Substitutions in a nanobody designed against a Pseudomonadales ferredoxin

Target ferredoxin: MNKVILTKRDGEKTEIEYTPGLSLMLAISNVYTPDPFAICGGCCSCATCHVYVTSSNEHLPPINDDEIFLLEDAGVRTENSRLSCQIIMTPELDGLEVTVAPEH

Starting nanobody (VHH, 124 residues): EVQLVESGGGLVRAGGSLRLSCAASLRGININDVTMGWFRQDPGKEREFVAAIRWSNGITSYPDSVKGRFTISKDNARNAVYLQMNNLKPEDTAVYYCAVLAFNRETGIAKTYWGQGTQVTVSS

Here is the predicted structure of the unmutated complex.
Amino acid sequence: MNKVILTKRDGEKTEIEYTPGLSLMLAISNVYTPDPFAICGGCCSCATCHVYVTSSNEHLPPINDDEIFLLEDAGVRTENSRLSCQIIMTPELDGLEVTVAPEH
Amino acid sequence: EVQLVESGGGLVRAGGSLRLSCAASLRGININDVTMGWFRQDPGKEREFVAAIRWSNGITSYPDSVKGRFTISKDNARNAVYLQMNNLKPEDTAVYYCAVLAFNRETGIAKTYWGQGTQVTVSS
């Protein structure tokens, strides 16, 4: 329970654990620290925690205005782009599939 | 150093309300780097996430079990968070813990600080 399926920048898939109440960014950082990633520490002042959410999940919180602002100029943004620091994990997000966005 | 002081627990009938408070002393931690929240624990079970608020932008998160009944809020001046619990049910009975989840930018390590807990008992 409380697992995310993570695809790293090199394409490797792994299953990672998360703690409800902590951000998705923190769950990723515990096992995978590519450079750059999460440079601002999750204070929503950069876009280096950028991920693509590739699974459907009705419990995923909607994208917020801060995410939209920071992702607006990301050259690799897609319709699935999120800032992982802005996703506070809940038990209902078990099985979420995410891909770490390429360096930008 | 982090110190967390909870208050507001007690005994209430089903359908009632309680408001929990947690004051935080965050020596050496930038408050904009923290998420504060509430967890609860029944005896013999693991702690269950209840509510969280990201300090910097006020984004909140709740599991389905409390969504619509519980509201977390913050007081910037007092470095405090509150949990308003409405329409309480016997299954909400637990020890409620305040938590600070802080990220250290130099080490890249997240650390969780816990309060001592406050008992909430909901009688039928």

The site consisted mostly of ferredoxin loops, including P20–L22, the glycine- and cysteine-rich stretch I39–C44 and I88–E92, together with helical residues such as L26, C85 and Q86. In the starting design, the nanobody's CDR2 hydrogen-bonded to target G42, C85, Q86 and I88. CDR3 lay against target L22, L26 and I39–G41, while framework residues met target P20, G21, H59, P91 and E92. Residues are numbered sequentially along each chain, not by an antibody scheme.

Every structure and outcome described here was computed, and none was measured. Each step made one or two substitutions in the running best, initially the starting nanobody, and was compared with it.

Step 1 combined A52→D and S61→R in CDR2 and was strongly disfavored by the calculation. Nanobody A52 had grazed target G21 and I88, while S61 had packed against I88 and hydrogen-bonded to its backbone. The variant could not be placed reliably on the target. Larger, charged side chains may have fitted poorly beside the nonpolar I88, but the two effects could not be separated.

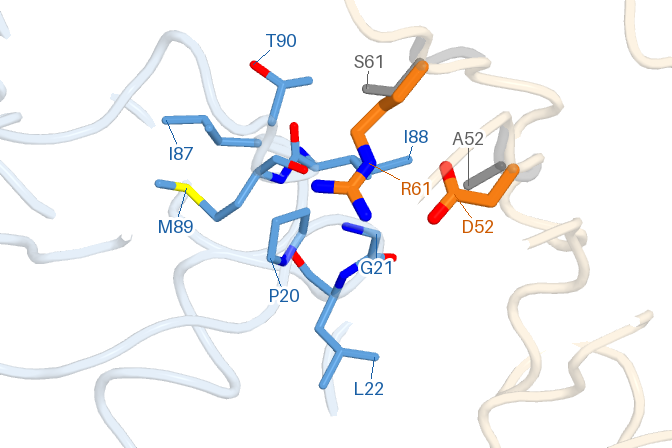
A52→D and S61→R overlaid on the earlier pose near target G21 and I88, with old side chains in gray, new ones in orange and target residues in blue. In every panel, a dashed line is a polar contact in that particular model; the description keeps to bonds found in a majority of the models.

Step 2, R54→K in CDR2, was favored and became the running best. The arginine had hydrogen-bonded to the backbone of target G42 and C85, whereas lysine kept only the bond to G42. Nearby, nanobody N57 gained a hydrogen bond to target D66. The smaller side chain may have let the loop settle more comfortably, outweighing the lost bond.

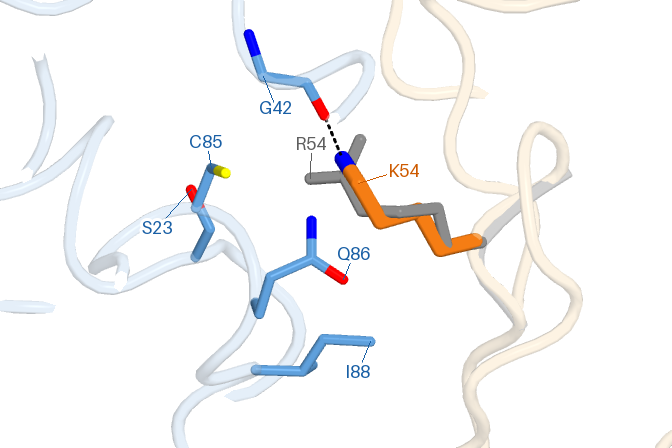
R54→K with target G42, C85, Q86 and I88.

Step 3 paired F103→N with A110→L in CDR3, and the calculation strongly disfavored it. Nanobody F103 had rested on target M25, L26 and G41, and A110 on L26. No dependable pose emerged for the variant. Trading an aromatic ring for a small amide could have removed hydrophobic packing, and leucine could have crowded target L26; either might account for the result.

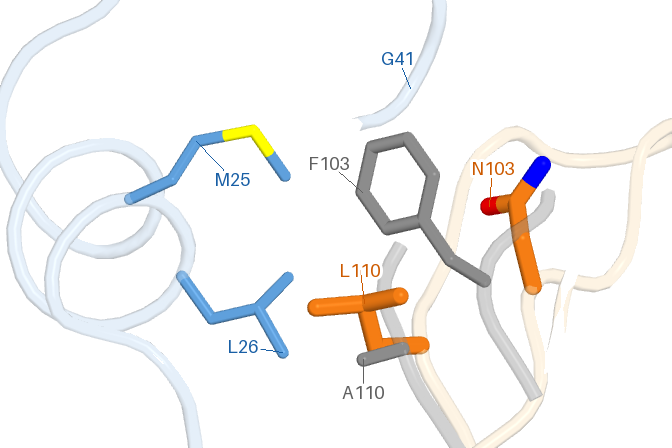
F103→N and A110→L overlaid on the earlier pose beside target M25, L26 and G41.

In step 4, I59→A in CDR2 was strongly disfavored. The isoleucine had packed against target N64 and Q86, and with alanine the binding arrangement became uncertain. A methyl group was probably too short to fill that space.

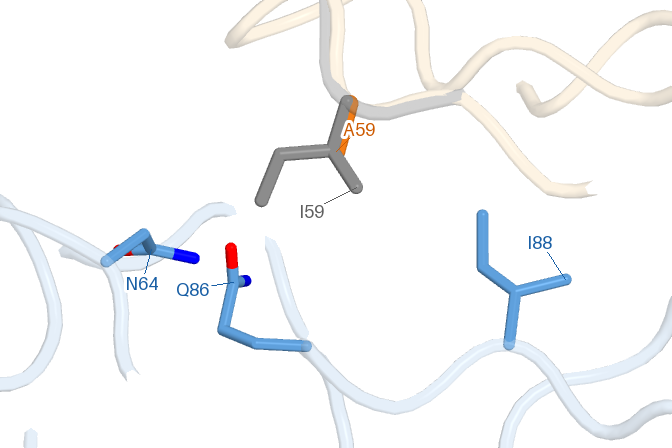
I59→A overlaid on the earlier pose near target N64, Q86 and I88.

Step 5 introduced N57→H in CDR2 and L101→I in CDR3, a pair that was strongly disfavored. Nanobody N57 had hydrogen-bonded to target D66 and Q86, and L101 had lain against target L22. The variant had no well-defined pose. Histidine may have been unable to reproduce the amide's bonding geometry, although a contribution from the isoleucine could not be excluded.

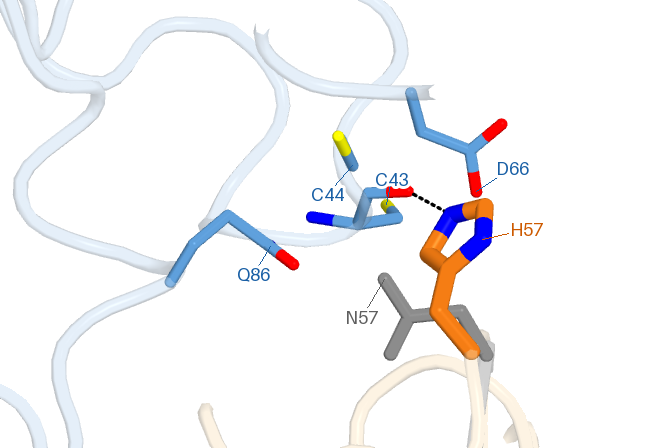
N57→H with target C43, C44, D66 and Q86.

Step 6 made N57→I alone, and the calculation strongly disfavored it. An isoleucine side chain cannot form the hydrogen bonds that asparagine had made to target D66 and Q86, and no reliable complex was obtained. This suggested that the polar contacts at this position helped hold CDR2 in place.

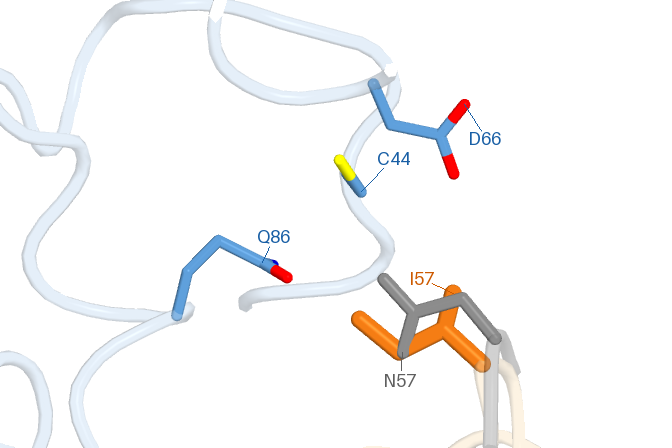
N57→I with target C44, D66 and Q86.

Step 7, I59→L, was essentially neutral, so the running best kept isoleucine. Leucine still packed on target Q86 but touched I88 in place of N64. An aliphatic side chain of the same size apparently served equally well despite its different branching.

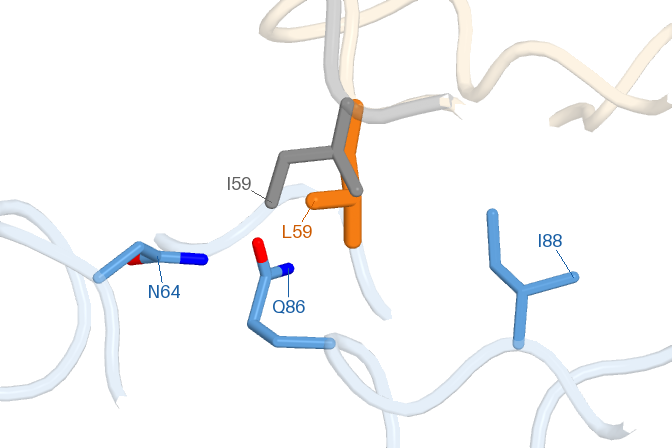
I59→L with target N64, Q86 and I88.

Step 8 brought together D33→N in CDR1 and K111→T in CDR3. The calculation favored the pair, and both were carried forward. Nanobody D33 had only brushed target C43, and asparagine brushed C40 as well. Neither residue at position 111 made a lasting contact, while nanobody R105 gained packing on target G41. Removing a negative charge near the cysteine-rich loop may have helped, but these small contact changes did not establish which substitution mattered.

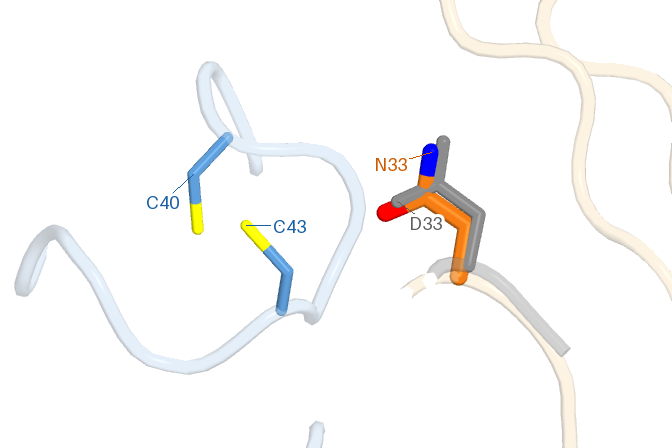
D33→N with target C40 and C43.

In step 9, N33→M made no appreciable difference and was not retained. Methionine added a glancing contact with target G41 to those with C40 and C43. The position appeared to lie at the rim of the interface, where a longer, nonpolar side chain found little to pack against.

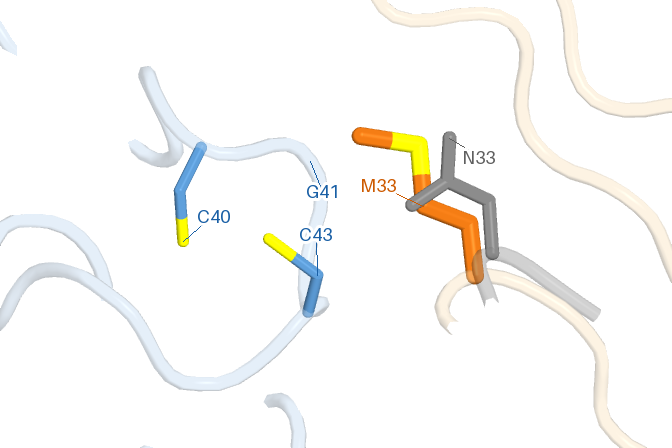
N33→M with target C40, G41 and C43.

Step 10, I59→D, was strongly disfavored by the calculation. In the running best, the isoleucine had packed on target N64; the aspartate variant found no convincing pose. A short, charged side chain was probably a poor replacement in a space that had accommodated isoleucine and leucine.

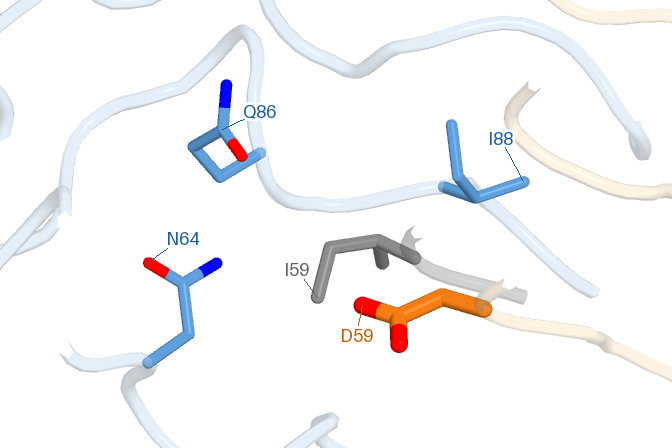
I59→D with target N64, Q86 and I88.

Step 11 combined K54→R with T111→Q and was strongly disfavored. Arginine kept the hydrogen bond to the backbone of target G42 but lacked the packing that lysine now made on target Q86. Nanobody position 111 still had no stable partner. The result agreed with the preference for lysine in step 2, although glutamine might have acted indirectly.

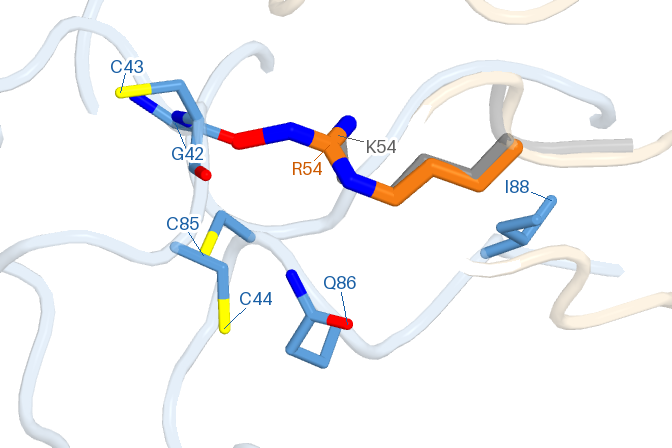
K54→R with target G42, C43, C44, C85, Q86 and I88.

The calculation favored step 12, L101→V in CDR3, which became the running best. Valine packed on target L22 as leucine had, and nanobody I59 shifted from target N64 to Q86. The shorter side chain may have allowed slightly different seating while preserving the hydrophobic contact, but the contacts gave no clear explanation.

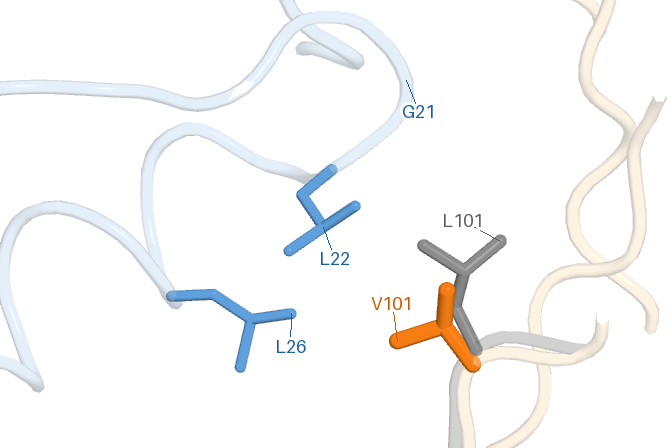
L101→V with target G21, L22 and L26.

Step 13, I59→F, was strongly disfavored. The phenylalanine packed on target P61 rather than on Q86, where isoleucine had rested. The ring was probably too bulky for the original space, so hydrophobicity alone did not seem sufficient at this position.

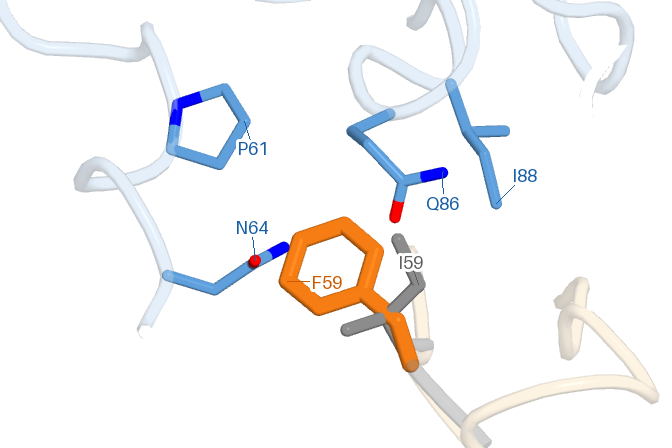
I59→F with target P61, N64, Q86 and I88.

In step 14, N32→G in CDR1 was neither favored nor disfavored, and asparagine stayed. It had touched target C43 only lightly, and glycine made similarly marginal contact with G42 and C43. Nanobody I59 moved back from target Q86 to N64. The side chain at position 32 appeared to contribute little in this design.

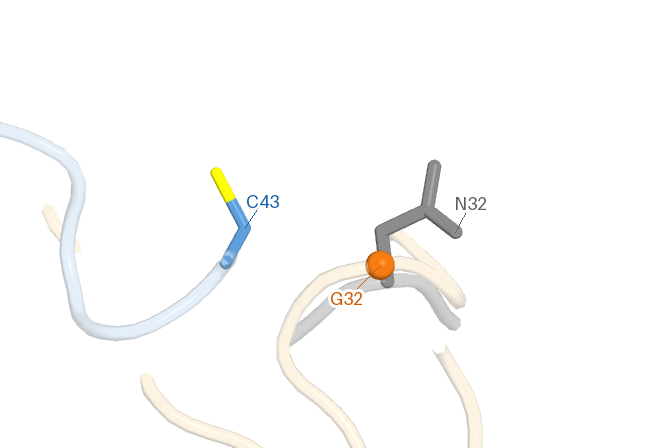
N32→G with target C43.

Step 15 made K54→R and V101→L together, and the calculation strongly disfavored them. Arginine again kept the backbone bond to target G42 without packing on Q86. Leucine still met target L22, while nanobody I59 exchanged target Q86 for N64. Each substitution reversed one that had been favored on its own, so both may have contributed.

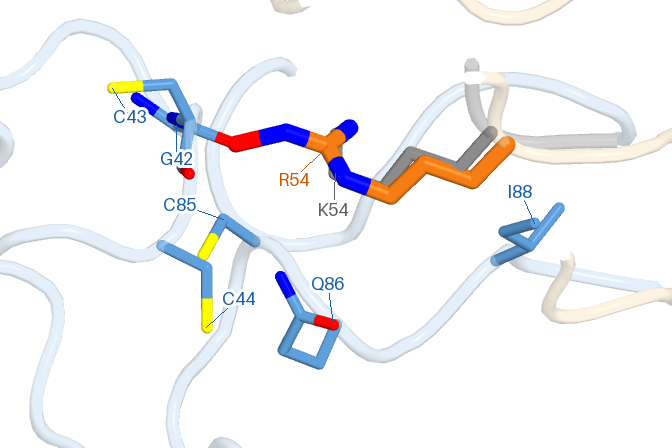
K54→R with target G42, C43, C44, C85, Q86 and I88.

Step 16, A52→Y in CDR2, was strongly disfavored. The alanine had sat against target I88, and with tyrosine the complex could not be modelled with confidence. Together with step 1, this suggested that there was room for little more than a methyl group.

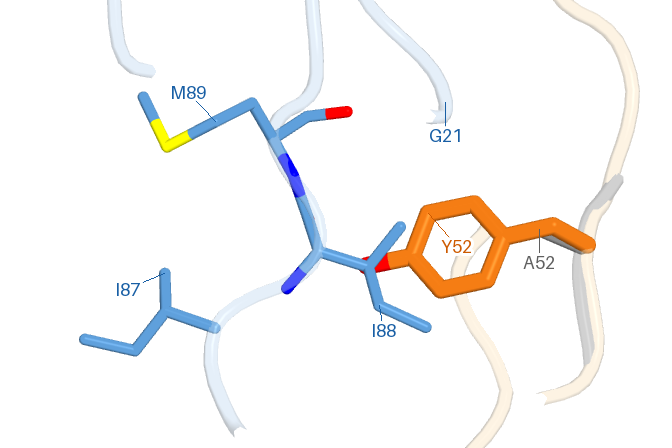
A52→Y overlaid on the earlier pose near target G21, I87, I88 and M89.

For step 17, K54→H, the calculation showed no real preference, and the running best kept lysine. Histidine preserved the hydrogen bond to the backbone of target G42 but lost the packing on Q86. Elsewhere, nanobody N33 gained packing on target G41, and I59 on target N64. Since histidine is usually uncharged, a positive charge at position 54 seemed unnecessary.

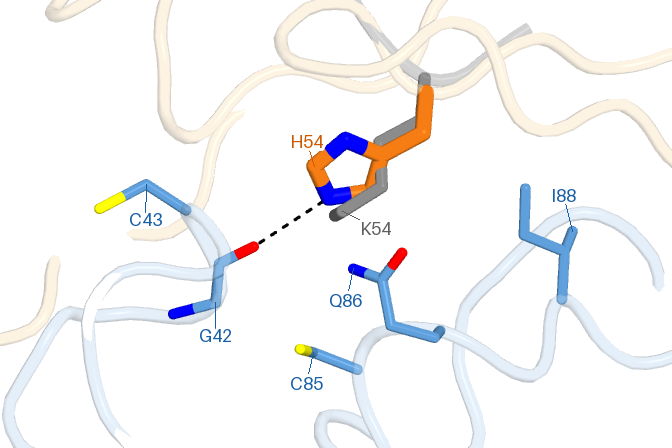
K54→H with target G42, C43, C85, Q86 and I88.

Step 18 paired N57→R in CDR2 with F103→W in CDR3 and was strongly disfavored. Arginine formed a salt bridge with target D66, packed on D66 and C44, and hydrogen-bonded to the C44 backbone, but lacked asparagine's bond to Q86. Tryptophan covered target M25, L26 and G41, as phenylalanine had. Nanobody K54, S56 and R105 gained packing on target C85, C43 and I39, respectively. These additions did not explain the outcome; the lost Q86 bond or strain from either larger side chain may have outweighed them.

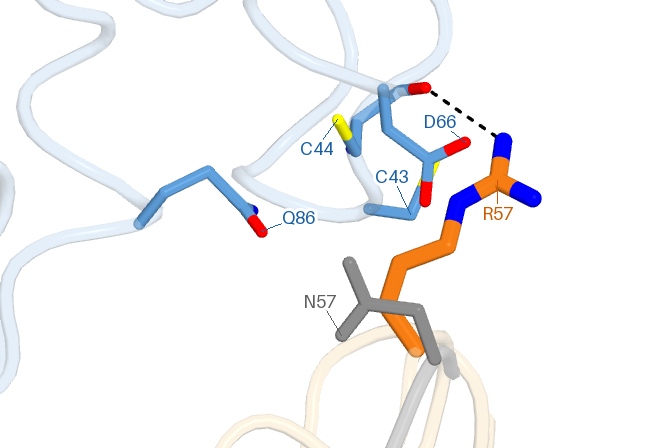
N57→R with target C43, C44, D66 and Q86.

Step 19 combined N33→V in CDR1 with K54→L in CDR2; it was favored by the calculation, and both were kept. Valine lost asparagine's faint contacts with target C40, G41 and C43. Leucine gave up the hydrogen bond to target G42 and packed on I88 as well as Q86. Nanobody N32, V34 and F39 gained packing on target C43, G42 and G21, respectively. Meanwhile, nanobody I59 lost its contact with target Q86, V101 its contact with L22, and S61 its hydrogen bond to I88. Nonpolar packing at position 54 may have reseated the interface, but neither substitution was tried alone.

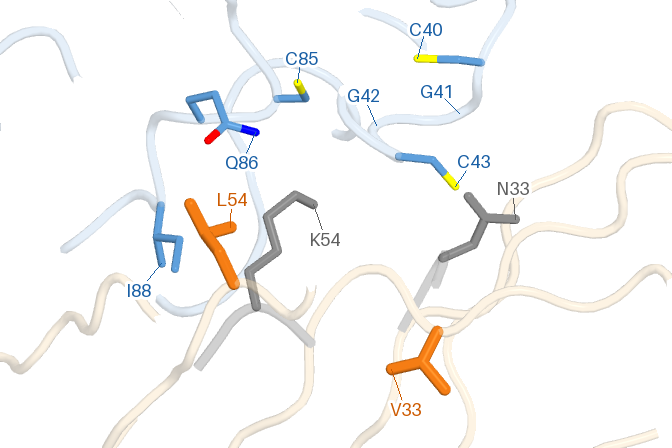
K54→L and N33→V with target C40–C43, C85, Q86 and I88.

The design from step 19 was the best overall. It differed from the start by D33→V, R54→L, L101→V and K111→T, was strongly favored over it, and had a confidently predicted interface.

Final nanobody: EVQLVESGGGLVRAGGSLRLSCAASLRGININVVTMGWFRQDPGKEREFVAAILWSNGITSYPDSVKGRFTISKDNARNAVYLQMNNLKPEDTAVYYCAVVAFNRETGIATTYWGQGTQVTVSS

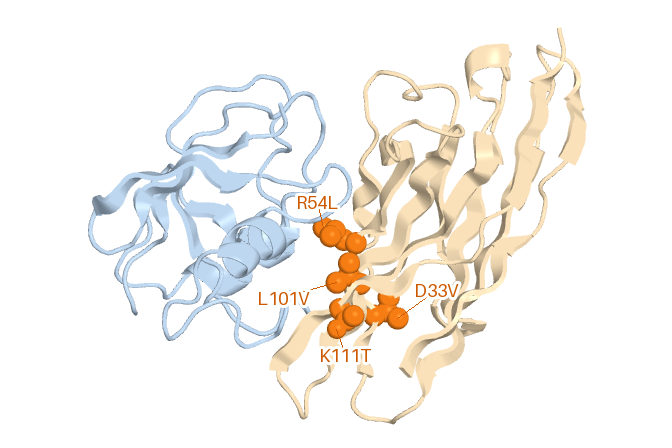
The whole final complex, with the target in pale blue, the nanobody in pale orange and side chains that differ from the start as orange spheres.

Overall, the predictions favored a closely fitting CDR2 against target N64, D66, Q86 and I88. On the nanobody, this meant a small alanine at 52 against I88, asparagine at 57 bonding to D66 and Q86, and a medium-sized aliphatic residue, isoleucine or leucine, at 59. At position 54, lysine and histidine were comparable and lysine was preferred to arginine, while the best design used leucine, introduced alongside V33, against target Q86 and I88. Serine was retained at 61, also against I88.

In CDR3, the predictions favored valine over leucine at 101, which finally rested on target L26. Phenylalanine remained at 103, ending against target C40, G41 and C43, although its replacements were tried only in pairs. Nanobody N32 and V34 met the same target loop, and positions 32 and 33 tolerated some variation. Framework F39, F49, P63 and D64 completed the interface at target P20, G21, P91 and E92 but were never varied, leaving the like-charge pairing of nanobody D64 with target E92 untested.

The predictions argued against bulk at nanobody position 52, arginine at 54, replacement of asparagine at 57, and very small, acidic or aromatic residues at 59. Added hydrogen bonds or a salt bridge did not by themselves signal better predicted binding; side chains of suitable size appeared to matter more.